Side-chain substitutions in a minibinder against a GNAT family N-acetyltransferase

The target was a GNAT family N-acetyltransferase from Micrococcales: MTVLRLATYQHEDQEGFARLVEDVHSEFGFSYDAELDADLDDPESHYPFILLVKCGTSVVGSAALTEPRDGSTTLKRMYLRPSLRSLGWGRRLLDGVTERAVEYGCEQIRLDTTTRQAGARRLYERNGFTLVSRDRDTLFYSKDIGPLNAVAPEG

The starting design was a 67-residue helical minibinder: MKLTEKERLEILQKEFDKKFDELTQKQKDRAIDSILEDMKKGVDFENPEEIFDYYMKILKKIKEEDQ

Modelled complex:
């Protein structure tokens, strides 16, 4: 039992979502880029599904899915405030977006991450994602989620 | 009053959210950090009323420190 909760993105969450992303990017020395971060100005038009971790109206974690294409969707904007890491919220977010991807009829979820994010890599690998290719510092992962390859619930 | 455990937890959550949202952004950040640090230390309770009482006290203390 906790005071944090999962919630589907609502229009009113835009400022909190953008603040979360900005805070996490600042941790890694990245600044806002109007071209690369245009989705933060209007997340609803870029992602059919966004799942948040909230405390009141504050956004402390996120995960988004792109529009399904060819039986696949891509996980984007997977962020957690540092203090949430290692408390199981990353898995809760992955479970929630995986459930939605299955409801969309997807057979696969894809994502990319960097070699420098060991915590994120461990999270993905422990949750059924497999490394499928690498381009310099970028790692590409996928997870099969179709009916024949559905992951059994953890006990 | 005979509420299910789920209904009681929903009421407590709404009360917490209301009080949390009354804080300034700086206070919200401090509250989130404090709550999560306690969770990392393994602060836990046997029933939900104790959990919400504990965190409600954190919110009250933070709000009072800035007045």
């Amino acid at each position: 039992m906790t005071v944090l909760r999962l919630a589907t993105y609502q229009h009113e969450d835009q400022e909190g979502f953008a603040r979360l992303v900005e805070d996490v990017h600042s941790e890694f020395g990245f600044s806002y880029d109007a071209e690369l971060d245009a989705d933060l100005d209007d997340p609803e038009s870029h992602y059919p599904f966004i799942l948040l971790v909230k405390c009141g109206t504050s956004v402390v974690g996120s995960a988004a899915l792109t529009e399904p294409r060819d039986g696949s969707t891509t996980l984007k904007r997977m962020y957690l405030r540092p203090s949430l890491r290692s408390l199981g919220w990353g898995r809760r977010l992955l479970d929630g977006v995986t459930e939605r991807a299955v409801e969309y009829g997807c057979e696969q979820i894809r994502l990319d991450t960097t070699t420098r994010q060991a915590g994120a890599r461990r999270l993905y690998e422990r949750n059924g994602f497999t490394l499928v290719s690498r381009d310099r510092d970028t790692l590409f992962y996928s997870k099969d989620i179709g009916p024949l390859n559905a992951v059994a619930p953890e006990g | 009053m005979k509420l299910t455990e789920k209904e009681r937890l929903e009421i407590l959550q709404k009360e917490f959210d209301k009080k949390f949202d009354e804080l300034t952004q700086k206070q919200k950040d401090r509250a989130i950090d404090s709550i999560l640090e306690d969770m990392k230390k393994g602060v836990d309770f046997e029933n939900p009323e104790e959990i919400f009482d504990y965190y409600m006290k954190i919110l009250k203390k933070i709000k009072e420190e800035d007045q």

The site comprised the target's N-terminal segment from Met1 to Arg5, the strands and connecting loop from Cys55 to Val60, and nearby Arg19, Ser83 and Leu87. The binder's first helix lay across the N-terminal segment and the loop, its second reached the target's Arg19, Val60 and Ser83, and its third covered the target's Met1 and Val3. All structures and binding effects described here were inferred by computation, not observed.

The first mutant, Y55I, was predicted to bind worse than the starting design. Tyr55, in the binder's third helix, had rested against target Val3. Isoleucine kept that contact and reached target Met1, but the first helix lost its hydrogen bond to target Val3 and its salt bridge with target Arg5, suggesting a shift in how the binder sat.

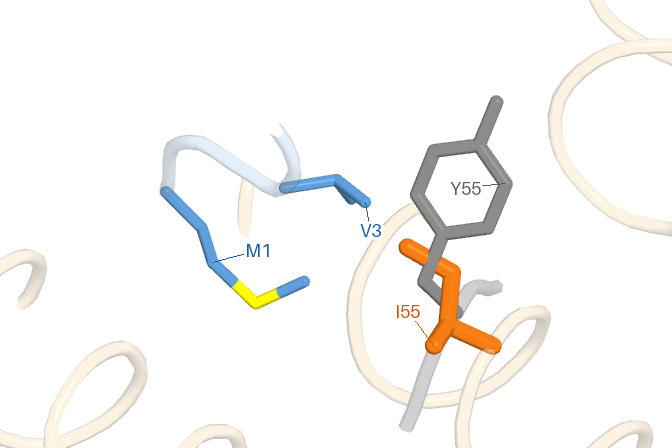
Y55I beside target Met1 and Val3, with the old side chain in gray, the new one in orange and target residues in blue. Each close-up shows one of several predicted models, with close polar atoms joined by dashes; some don't hold up in repeat predictions, and the text doesn't count them.

Q13K left predicted binding about the same and was not kept. Gln13, in the binder's first helix, had hydrogen-bonded to the backbone of target Val3, whereas lysine only grazed target Thr2. A new hydrogen bond from binder Asp33 to target Ser83 may have compensated.

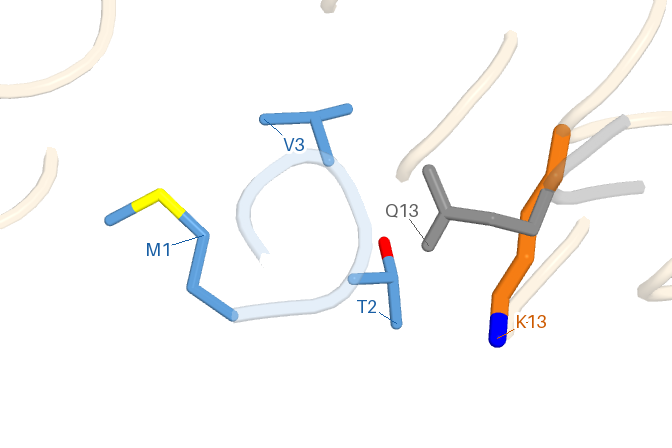
Q13K with target Met1, Thr2 and Val3.

With Y55F, the design was less likely to bind, by the model. Phenylalanine retained the ring that had met target Val3, so the tyrosine hydroxyl may have mattered, but the complex was too uncertain to show how.

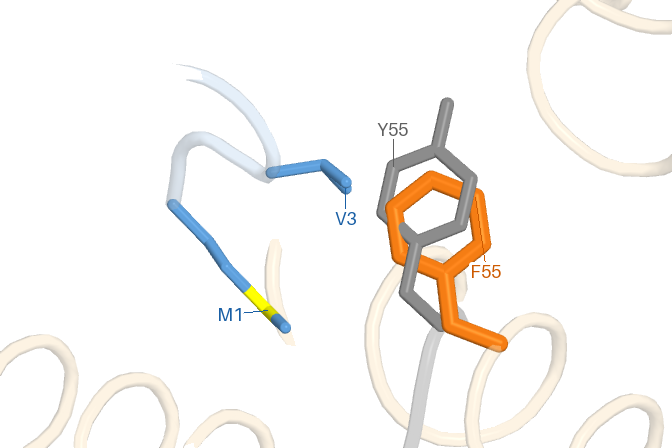
Y55F near target Met1 and Val3.

D17R+F20Y+Y55E was predicted to bind far worse, and could not be placed reliably on the target. Binder Asp17 had formed the salt bridge with target Arg5, which an arginine would be expected to repel. That effect could not be separated from those of the accompanying substitutions.

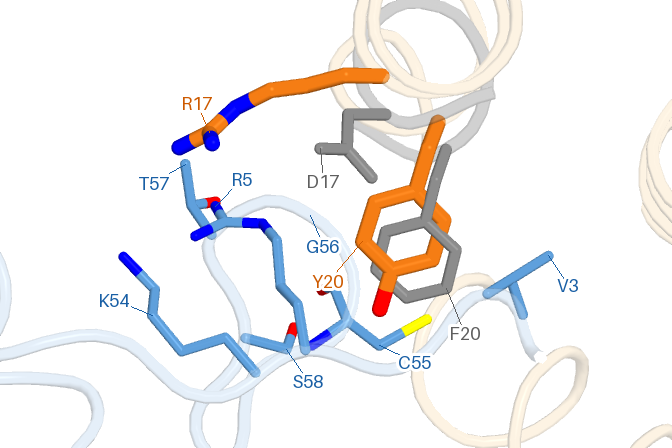
F20Y and D17R, overlaid on the earlier design's pose, with target Arg5 and Cys55 to Ser58.

The model rated L36Y as less likely to bind. Leu36, in the binder's second helix, had touched target Ser83; tyrosine also reached target Leu87, while binder Gln13 lost its packing against target Val3. The larger ring may have been awkward to accommodate despite the added contact.

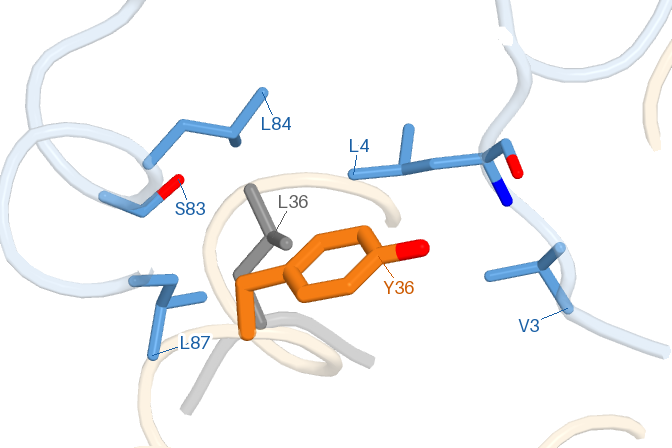
L36Y facing target Ser83, Leu84 and Leu87.

F20A made predicted binding far worse. The ring of binder Phe20 had covered target Cys55, Gly56 and Ser58, a surface that a methyl group probably could not span. No dependable binding arrangement emerged.

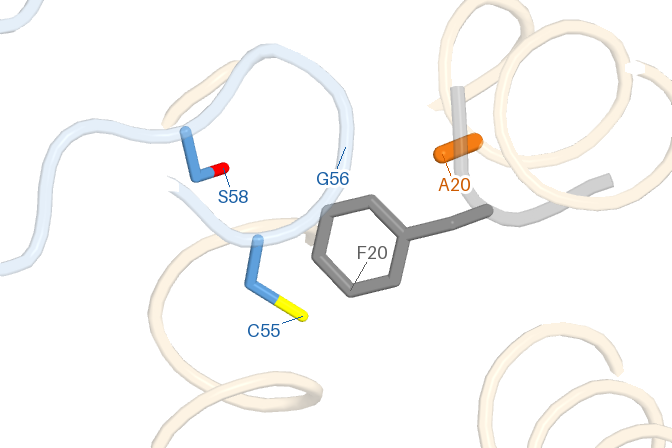
F20A with target Cys55, Gly56 and Ser58.

F16L+D21L+D29G was far less likely to bind, by the model, and its position was unresolved. In the binder, Phe16 had packed against target Val3 and Cys55, Asp21 had hydrogen-bonded to target Thr57, and Asp29 had paired with target Arg19. Disturbing any of these could have contributed.

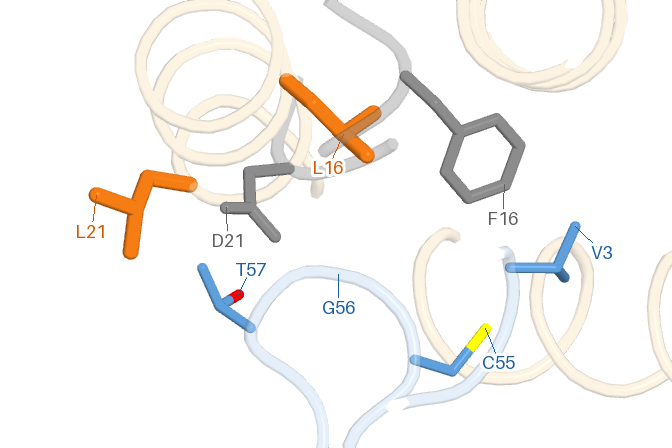
D21L and F16L beside target Val3, Cys55, Gly56 and Thr57.

For Y55K, the prediction was worse binding, with no trustworthy placement. A flexible, charged lysine was presumably a poor replacement for an aromatic ring against the target's nonpolar Val3.

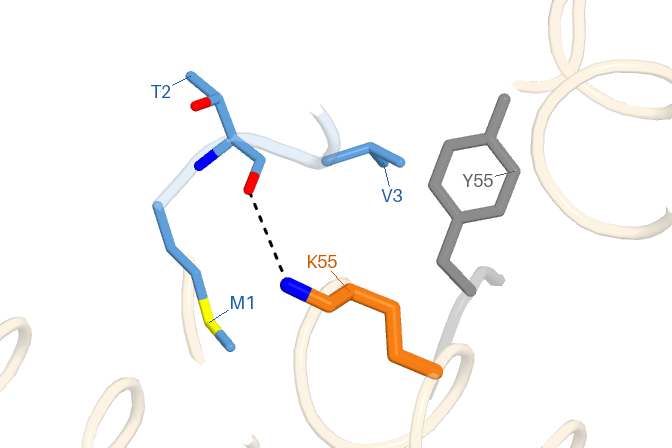
Y55K with target Met1, Thr2 and Val3.

I32K was predicted to bind far worse. Ile32, in the binder's second helix, had sat against target Cys55 and Val60. The mutant's contacts were uncertain, but burying a charge on this hydrophobic patch would probably be costly.

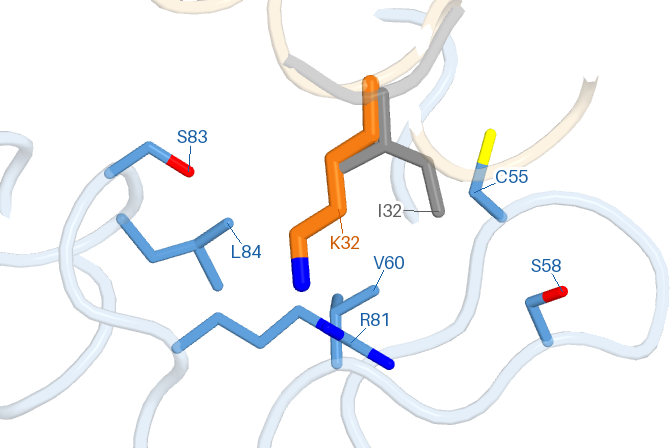
I32K, superimposed on the earlier design's pose, near target Cys55, Val60 and Leu84.

By the model, F20N made binding far less likely and left the complex poorly defined. Like alanine, the small, polar asparagine apparently could not replace a broad ring over target Cys55, Gly56 and Ser58.

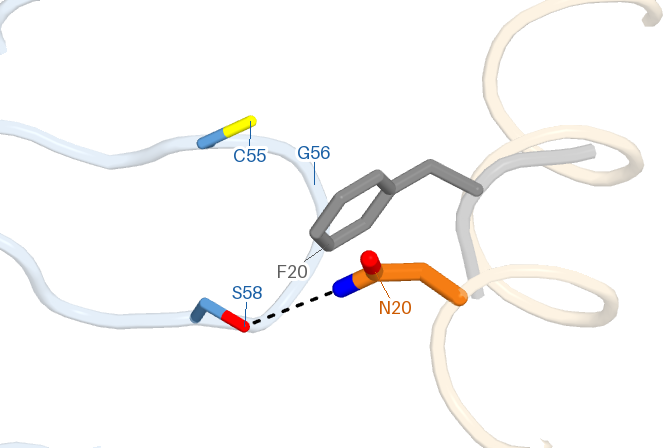
F20N opposite target Cys55, Gly56 and Ser58.

D17S+F20K+I51R gave far worse predicted binding and no reliable orientation. It removed the acidic partner of target Arg5, the ring over the target's loop and the isoleucine against target Met1, so the cause could not be assigned. The starting sequence remained the best design so far.

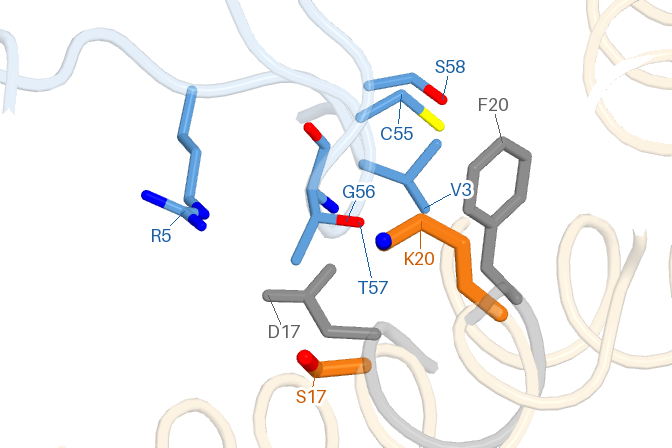
F20K and D17S, laid onto the earlier design's pose, with target Arg5 and Cys55 to Ser58.

F20Y+S34A+K40R was predicted to bind better and became the best design so far. Binder Tyr20 preserved the phenylalanine's packing and added a hydrogen bond to target Ser58. Where binder Lys40 had only brushed target Leu87, arginine packed against it and hydrogen-bonded to the target backbone at Ser83 and Arg85. Binder position 34 made no steady contact before or after. The new hydrogen bonds plausibly helped, although no substitution was tested alone.

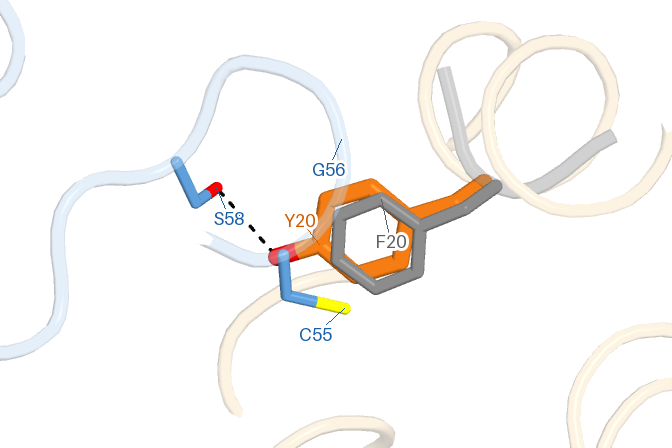
F20Y with target Cys55, Gly56 and Ser58.

On this new background, F16I+D17Q+D21Q was far less likely to bind, by the model, and its contacts could not be established. It removed the ring against target Val3 and Cys55 and neutralized the acids facing target Arg5 and Thr57. The result again suggested that this face of the first helix was important as a group.

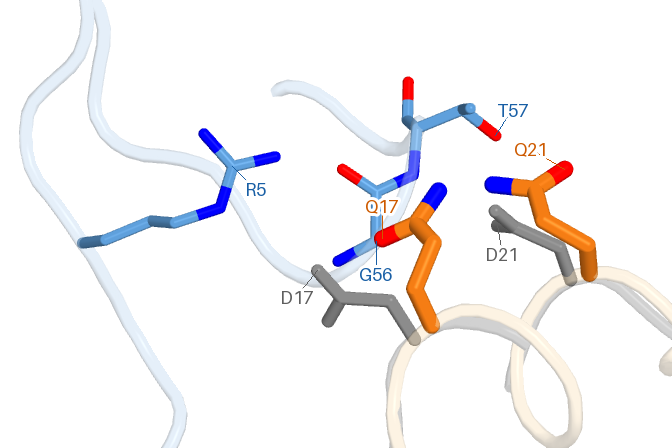
D17Q and D21Q, overlaid on the earlier design's pose, with target Arg5, Gly56 and Thr57.

Y54H was predicted to bind better and was carried forward. Neither residue at this third-helix position touched the target steadily. Elsewhere, binder Met39 gained packing against target Trp89 and binder Pro48 against target Met1, while binder Gln25 lost contact with target Arg19. The effect may have been indirect; local contacts did not explain it.

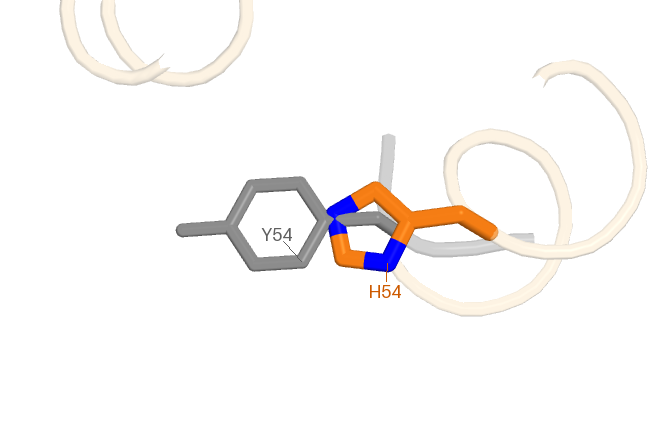
Y54H, with no target residue close enough to be drawn.

Adding L36A made binding more likely, by the model, and this mutant became the best design so far. Leucine had by now contacted target Ser83, Leu84 and Leu87, whereas alanine met only Ser83. However, binder Ile32 now reached target Leu84, and binder Asp33 hydrogen-bonded to target Ser83. Together with the earlier tyrosine result, this suggested that a small side chain let the second helix settle more favorably.

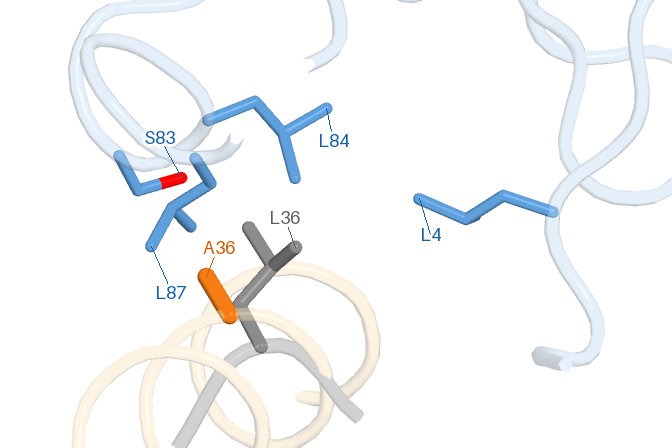
L36A beside target Leu4, Ser83, Leu84 and Leu87.

Q13S+Q25R+K28Q was predicted to bind worse than that design. Binder Ser13 lost the glutamine's hydrogen bond to target Val3, although Gln28 gained one to target Ser58. Binder Arg25 formed a salt bridge with target Asp23 but brought positive charge close to target Arg19. Repulsion, the lost backbone bond or both may have outweighed the gains.

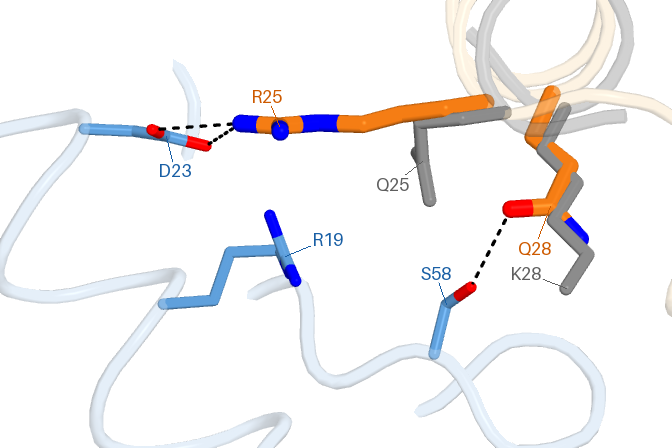
Q25R and K28Q with target Arg19, Asp23 and Ser58.

D38S+I51A+K57G scarcely changed predicted binding and was not retained. Binder Ile51 had touched target Met1 and Thr2, and alanine kept only the former; the other substituted positions made no steady target contact. New packing of binder Leu9 against target Met1 may have offset both this loss and that of binder Phe52 against target Val3.

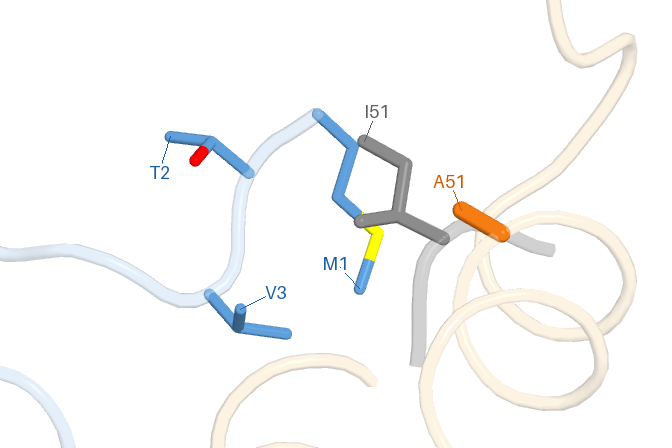
I51A near target Met1, Thr2 and Val3.

M56E was about as likely to bind as the best design so far, by the model, and was not adopted. Neither side chain at this third-helix position engaged the target consistently, which probably explained the tolerance.

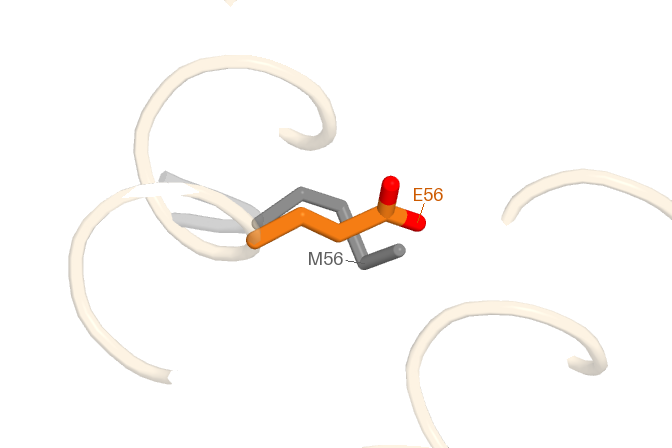
M56E, with no target residue near enough to be shown.

The best design overall carried F20Y+S34A+L36A+K40R+Y54H. It was predicted to bind far better than the starting design, with a confidently modelled interface. Its sequence was: MKLTEKERLEILQKEFDKKYDELTQKQKDRAIDAIAEDMRKGVDFENPEEIFDHYMKILKKIKEEDQ

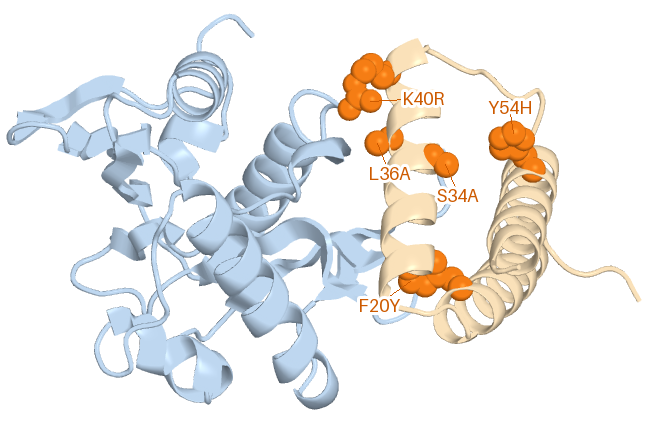
The final complex, with the target in pale blue, the binder in pale orange and side chains that differ from the start as orange spheres.

Taken together, the predictions favored an aromatic ring at binder position 20 over target Cys55 to Ser58, with tyrosine offering an additional hydrogen bond. They also favored a hydrophobic residue at binder position 32 against target Cys55 and Val60, tyrosine at 55 against target Val3, and a small side chain at 36 beside target Ser83. Support for binder Phe16, for the acidic Asp17 and Asp21 facing target Arg5 and Thr57, and for binder Arg40 reaching the target backbone came only from combined substitutions. The predictions argued against small or nonaromatic replacements at binder position 20, charge at 32 or 55, and added bulk at 36, and more tentatively against positive charge opposite the target's Arg5 and Arg19.